User: The target is the abasic site processing protein from Eubacterium.

Target sequence: MCSRYTFRATIPELKTLFDDAQRHNIPIHEGDIHPNDLTLGLILQGGVKKTVLMRWGYPSTTHSGLIINARSETIQNKPIFSSDFKYRRCLLPMAGFYEWDFKKNLYLFSPKVADAYLCGIFHPADNDFFHFVVLTRPAAGTPASVHHRMPIILSNAQTDQWLSNLNVAHKLLYGEPYLLEKKCLEKHEQLDFLS

Starting minibinder: MSAEELLDAFRFFLLNLLNDVVDDVFGDGYYDPGIQEKIFEVLKEFVKEARKKNFKNEEEIFDFAVDFAKKKAGDNKKLLKAIEDQVKEIRKQ

The predicted pose of the binder on its target:
Amino acid sequence: MCSRYTFRATIPELKTLFDDAQRHNIPIHEGDIHPNDLTLGLILQGGVKKTVLMRWGYPSTTHSGLIINARSETIQNKPIFSSDFKYRRCLLPMAGFYEWDFKKNLYLFSPKVADAYLCGIFHPADNDFFHFVVLTRPAAGTPASVHHRMPIILSNAQTDQWLSNLNVAHKLLYGEPYLLEKKCLEKHEQLDFLS
Amino acid sequence: MSAEELLDAFRFFLLNLLNDVVDDVFGDGYYDPGIQEKIFEVLKEFVKEARKKNFKNEEEIFDFAVDFAKKKAGDNKKLLKAIEDQVKEIRKQ
């Protein structure tokens, strides 16, 4: 499951908004984003693209944990997600995402360009923040060697249609996987797992 | 394929099976860091127990992995059903 990604305000518009949020003592940061963290996301509001504060995770109604991902294969059929996918899609600026293999080695998957976005959906605002989940798909390309799921990642050129057009958004769930580079960040001792 | 390569393939299979079982039982996208740590502990125990066996073929390792997951589920009917449903889908492929 996708449970950690990294954010950098590399685009001038994002940097301006990030700096403004920090001036107002809003607790956002660059670097690793974990479940329940507050960060920046893009939505369509009143026909206008806006960057807003978003918190990662829907509170579970049946258990103590969070809901942090939605499977694209079933998103339209799940009551918790179907309305949000239809009406409340979002995008999370992403510099990379992390995944653990079965040996507990940590890998970073990075786009070659700075303008990659995770696909998300969000709940209506009942408080000061929107809550989001990251959409996942069957892993393909480089991530498939580490885990059987991966986040859905779009380029900057795809963002307008993802936010504004439900039919295009649905097709993008099954599009070509985003090309990613893999780097092993943490390696566990092989003997500990094999002995 | 060596015995260790085959064992690694079934560790990967078991990791994926257990993650899918968690989603079936707790809901799609459910996150709890304690559950993730338990999954890795189960994988470690699986390797330790699998090395005590002398498997003849891949089907014996597959059946052992499924039986191991069921033993870890114990009397939890939701976990057992989720394991059986996921195994049934895999055998159709």

All structures and binding outcomes here are computed, not measured.

What do R11K and Y30F do to the binder?

Model: This variant is predicted to bind much worse. In the parent sequence, R11 rests against target F102 and K103, while Y30 lies along target S60, H63, G65 and I67 and hydrogen-bonds to G65's backbone. Losing the tyrosine hydroxyl may matter, but the variant cannot be placed reliably, so its contacts are unknown.

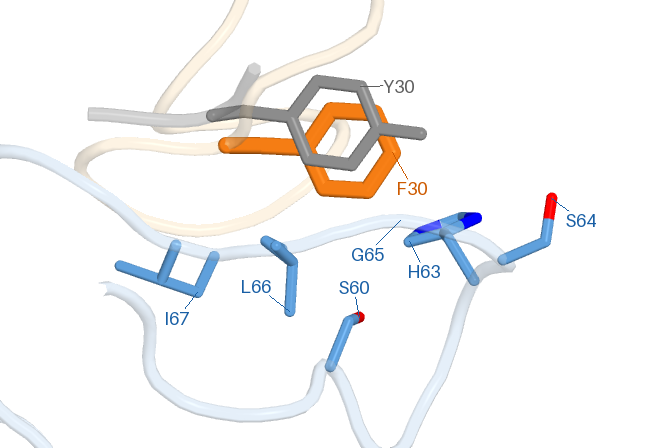
Y30F near target S60, H63, G65 and I67, with the old side chain gray, the new one orange and target residues blue. Here and below, any dashes link polar atoms that lie close in one sampled model; only those that persist from model to model count as bonds in the text.

User: What about L15I, N19H and Q36P?

Model: They underperform in silico. Originally, L15 touches target F102, N19 grazes target H147 and H148, and Q36 brushes target M1. Proline could disturb helix 2, though the variant's placement is too uncertain to tell.

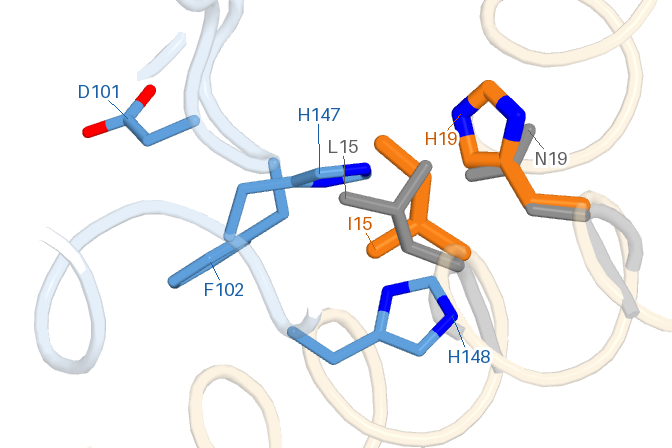
L15I and N19H near target F102, H147 and H148.

User: And R11E with D28K?

Model: The pair is predicted to destabilize the complex greatly, and no dependable arrangement emerges. The binder's loop residue D28 forms a salt bridge with target R71, which lysine would probably repel.

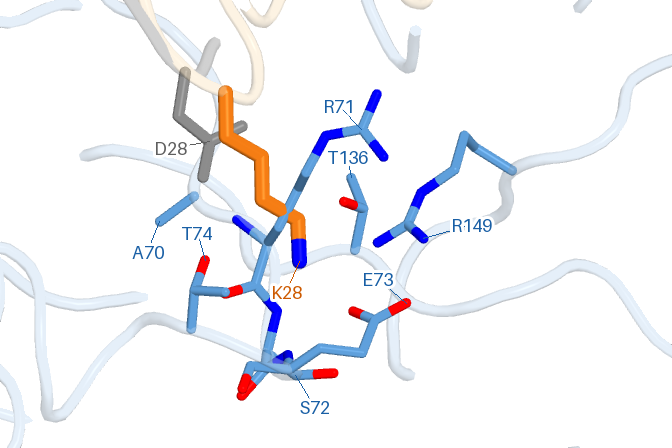
D28K, overlaid on the parent's pose, near target R71 and T74.

User: How do E4D and R11Y fare?

Model: They make a far poorer predicted binder. E4 has no lasting target contact, so suspicion falls on tyrosine fitting badly beside target F102 and K103, but the binding geometry is unresolved.

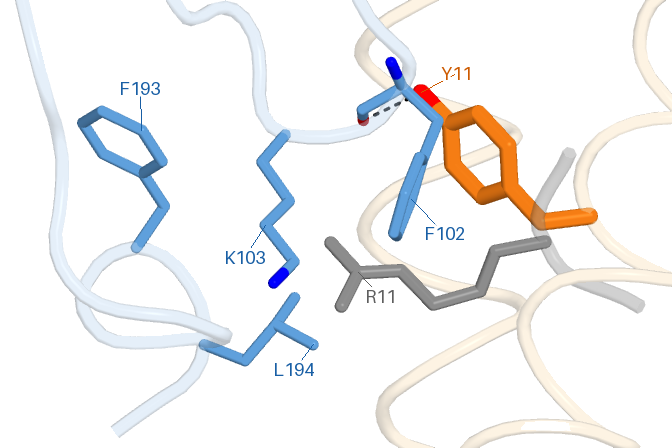
R11Y near target F102 and K103.

User: Suppose R11Y comes with F12V and N19L?

Model: That is far inferior by the score, with no trustworthy placement. The F12 ring in helix 1 spans target F102, V146 and H147, a patch that valine may be too small to cover.

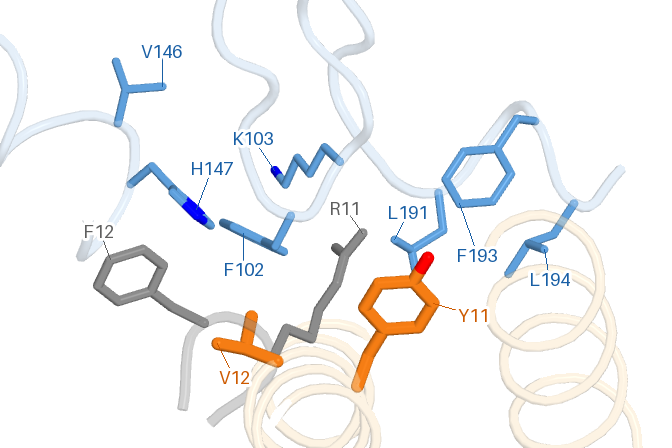
R11Y and F12V near target F102, K103, V146 and H147.

User: What happens with R11W and F26N?

Model: The variant underperforms badly in silico. Tryptophan might crowd target F102, and asparagine gives up F26's aromatic contact with target H63. Without a credible model of the complex, both remain guesses.

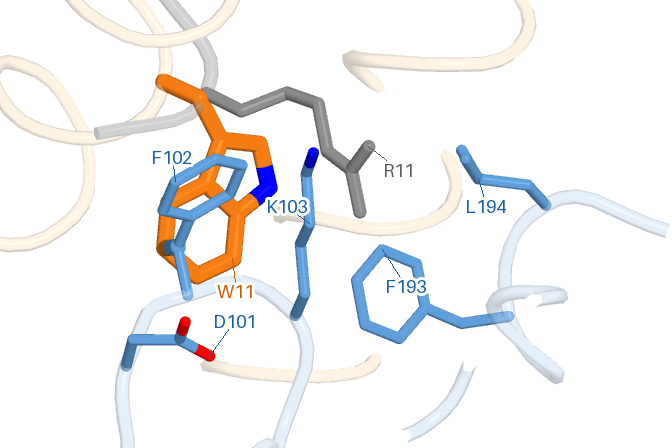
R11W near target F102 and K103.

User: And N16Y plus D23Y?

Model: These are predicted to bind far worse, again without a settled position. In the parent sequence, N16 hydrogen-bonds to target H148 and D23 pairs with target R71. Bulky, neutral tyrosines probably replace those polar links poorly.

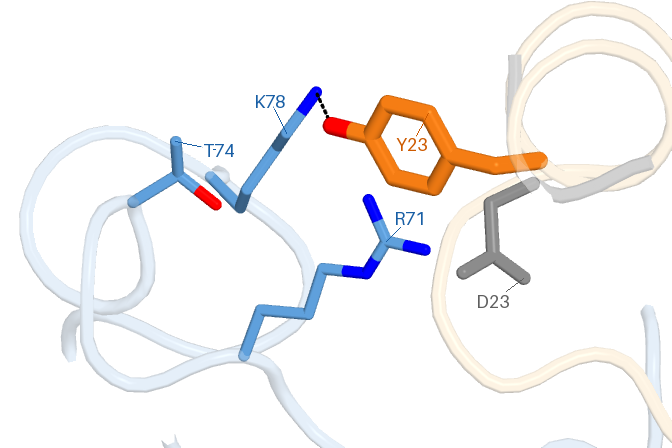
D23Y near target R71, T74 and K78.

User: What about Y30N, E37Y and K44G?

Model: The result is a much poorer predicted binder, whose placement is unclear. The swaps remove Y30's ring and the charge E37 offers target K104. K44 makes no steady contact, but glycine could loosen helix 2.

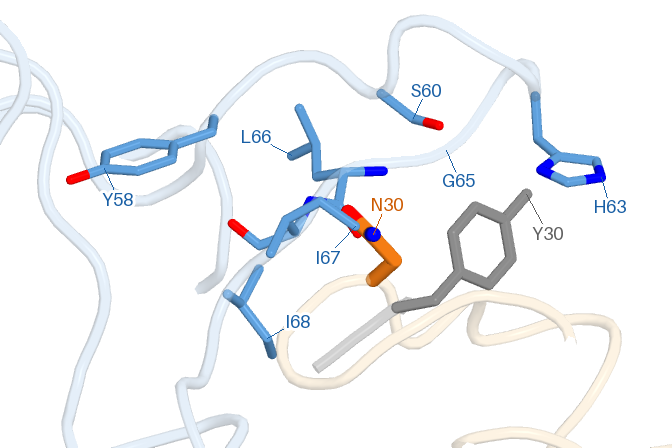
Y30N, overlaid on the parent's pose, near target S60, H63, G65 and I67.

User: How about L15F with D63N?

Model: This variant is predicted to bind much better and becomes the parent sequence. L15 reaches only target F102, whereas F15 also meets D101 and H147, suggesting that the ring fills the site more fully. Binder D20 also settles against target H148, and D28 gains a hydrogen bond to target T74. Binder position 63 stays off the interface, so F15 is the likelier cause, though it is not tested alone.

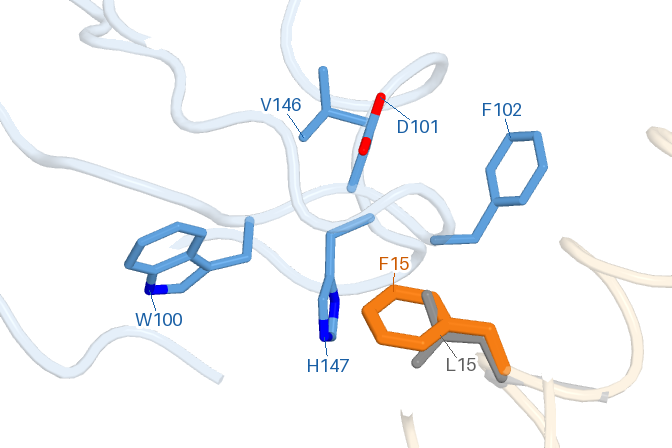
L15F near target D101, F102 and H147.

User: What do F12T and D23W do?

Model: They are predicted to destabilize the complex severely. T12 keeps target F102 but loses V146 and H147. W23 touches target M1, N69 and R71, at the cost of the R71 salt bridge. Binder F40 picks up target W100, while D20 loses its snug fit against H148. The added contacts apparently cannot make up for the losses.

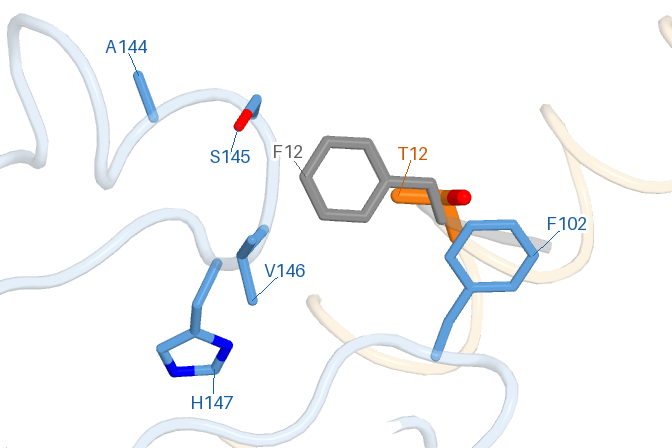
F12T near target F102, V146 and H147.

User: And R11Q with Q36R?

Model: The pair outperforms the parent sequence in silico, and both swaps are kept. R11 sits close to the similarly charged target K103; neutral Q11 still touches F102 and plausibly relieves that repulsion. R36 reaches target W100, where Q36 has no stable partner. Either swap could be responsible.

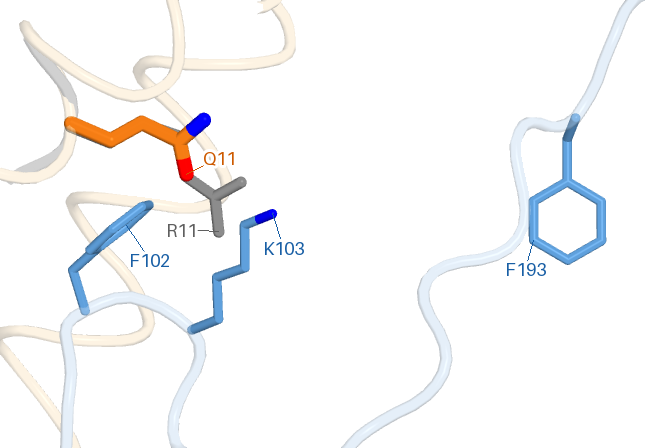
R11Q near target F102 and K103.

User: What about F15L and E37S?

Model: They are far inferior by the score. Leucine retains target F102 but gives up D101 and H147, and serine loses the salt bridge to target K104. Binder D20 again fits less closely against H148, although K44 gains target F193. This supports a ring at position 15, but the lost charge may contribute too.

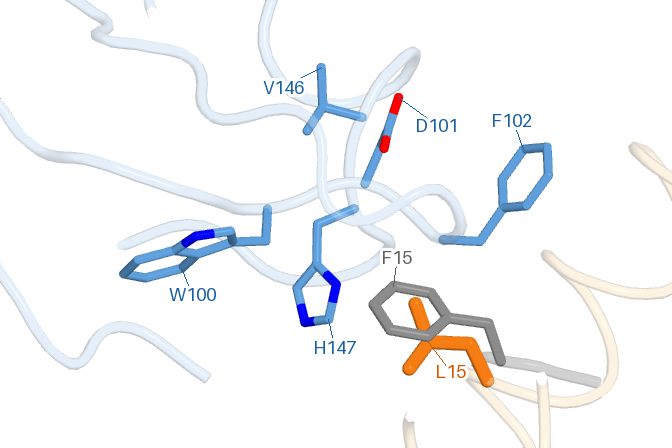
F15L near target D101, F102 and H147.

User: How do F26L and R36M compare?

Model: This variant is predicted to bind worse. L26 only skims target H63, M36 loses target W100, and binder Y30 no longer hydrogen-bonds to G65. New contacts from binder D28 to target A70 and from K44 to D192 seem not to compensate.

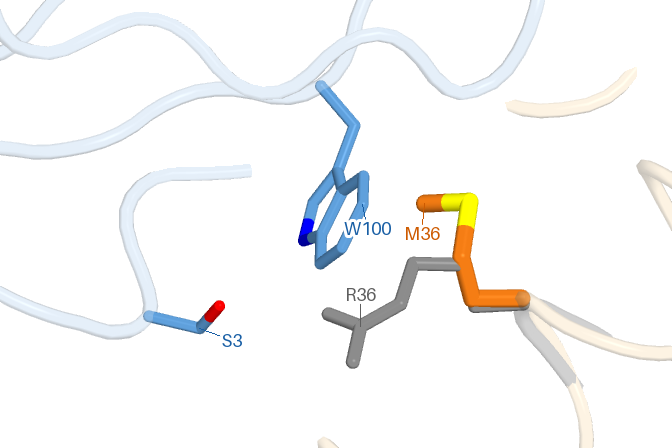
R36M near target S3 and W100.

User: And Y31H with E37R?

Model: They underperform by a wide margin in silico. The smaller H31 keeps target P35, I68 and the backbone hydrogen bond with L66, but loses M1 and S3. R37 forfeits the K104 salt bridge, as expected of a positive side chain. Binder D28 gains target K78, apparently to little benefit.

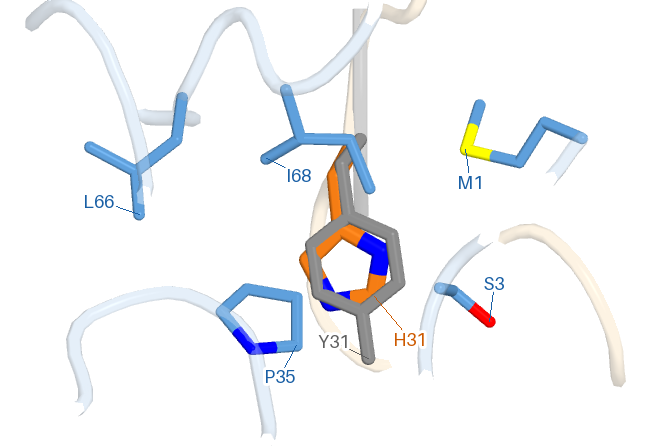
Y31H near target M1, S3, P35, L66 and I68.

User: What happens with N19S, F26L and G29W?

Model: That is a far poorer predicted binder, with no reliable fit to the target. G29 makes a backbone hydrogen bond with target I68, and tryptophan may distort this stretch of loop. The other swaps shrink side chains beside target H147, H148 and H63.

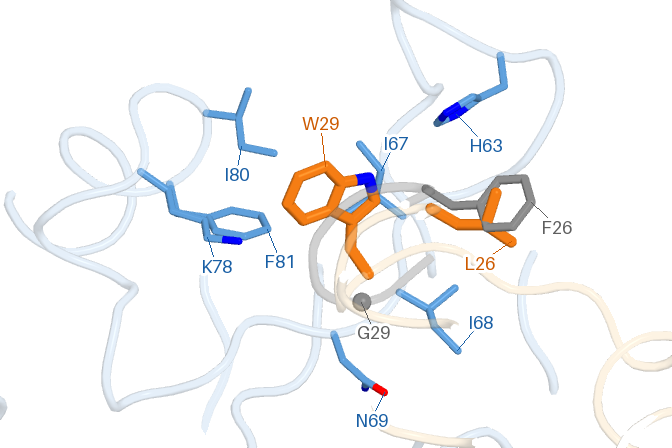
G29W and F26L near target H63, I67 and I68.

User: What about N19H, N54T and E89K?

Model: They are predicted to stabilize the complex and are carried forward. H19, like N19, only grazes target H147 and H148, and binder positions 54 and 89 have no persistent contacts before or after. The contacts do not explain this gain.

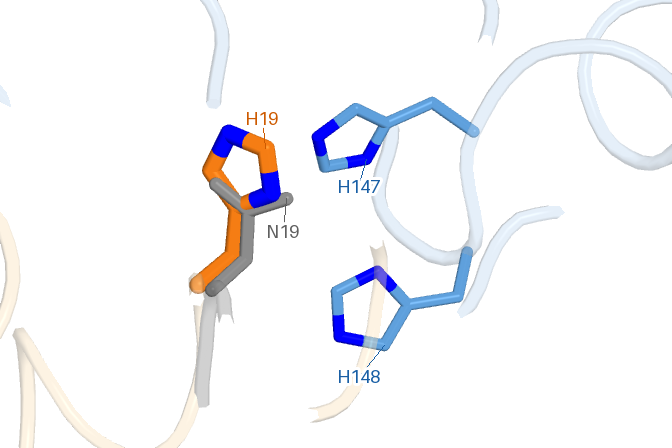
N19H near target H147 and H148.

User: Which design is best overall?

Model: That last variant, carrying R11Q, L15F, N19H, Q36R, N54T, D63N and E89K. It has a confidently modelled interface and is predicted to bind far better than the starting design.

Final sequence: MSAEELLDAFQFFLFNLLHDVVDDVFGDGYYDPGIREKIFEVLKEFVKEARKKTFKNEEEIFNFAVDFAKKKAGDNKKLLKAIEDQVKKIRKQ

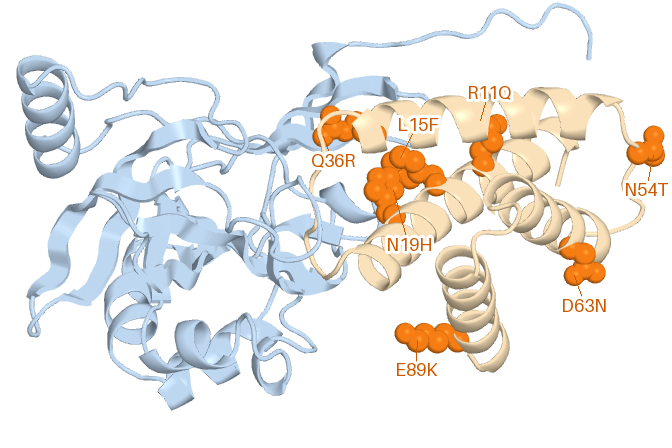
The final complex, with the target pale blue, the binder pale orange and side chains that differ from the start as orange spheres.

User: What does this target want from a binder?

Model: The predictions favor hydrophobic cover around target F102, from binder F12, F15, F40 and L43, with the rings at 12 and 15 also reaching H147. They favor aromatic F26, Y30 and Y31 along the target's S60 to I68 loop, with G29 and Y31 pairing backbone to backbone.

Acidic side chains suit the target's positive ones: binder D8 meets K103, D20 and D23 meet R71, and E37 meets K104. Binder N16 and D20 hydrogen-bond to H148, and D28 to T74. Neutral glutamine at 11 is favored together with arginine at 36, which lies against target W100 and hydrogen-bonds to S3 in the final model.

The predictions argue against shrinking the interface rings, removing or reversing the acidic charges, and putting bulky aromatics at 11 or 29. Every variant combines swaps, so these preferences for single positions remain inferences.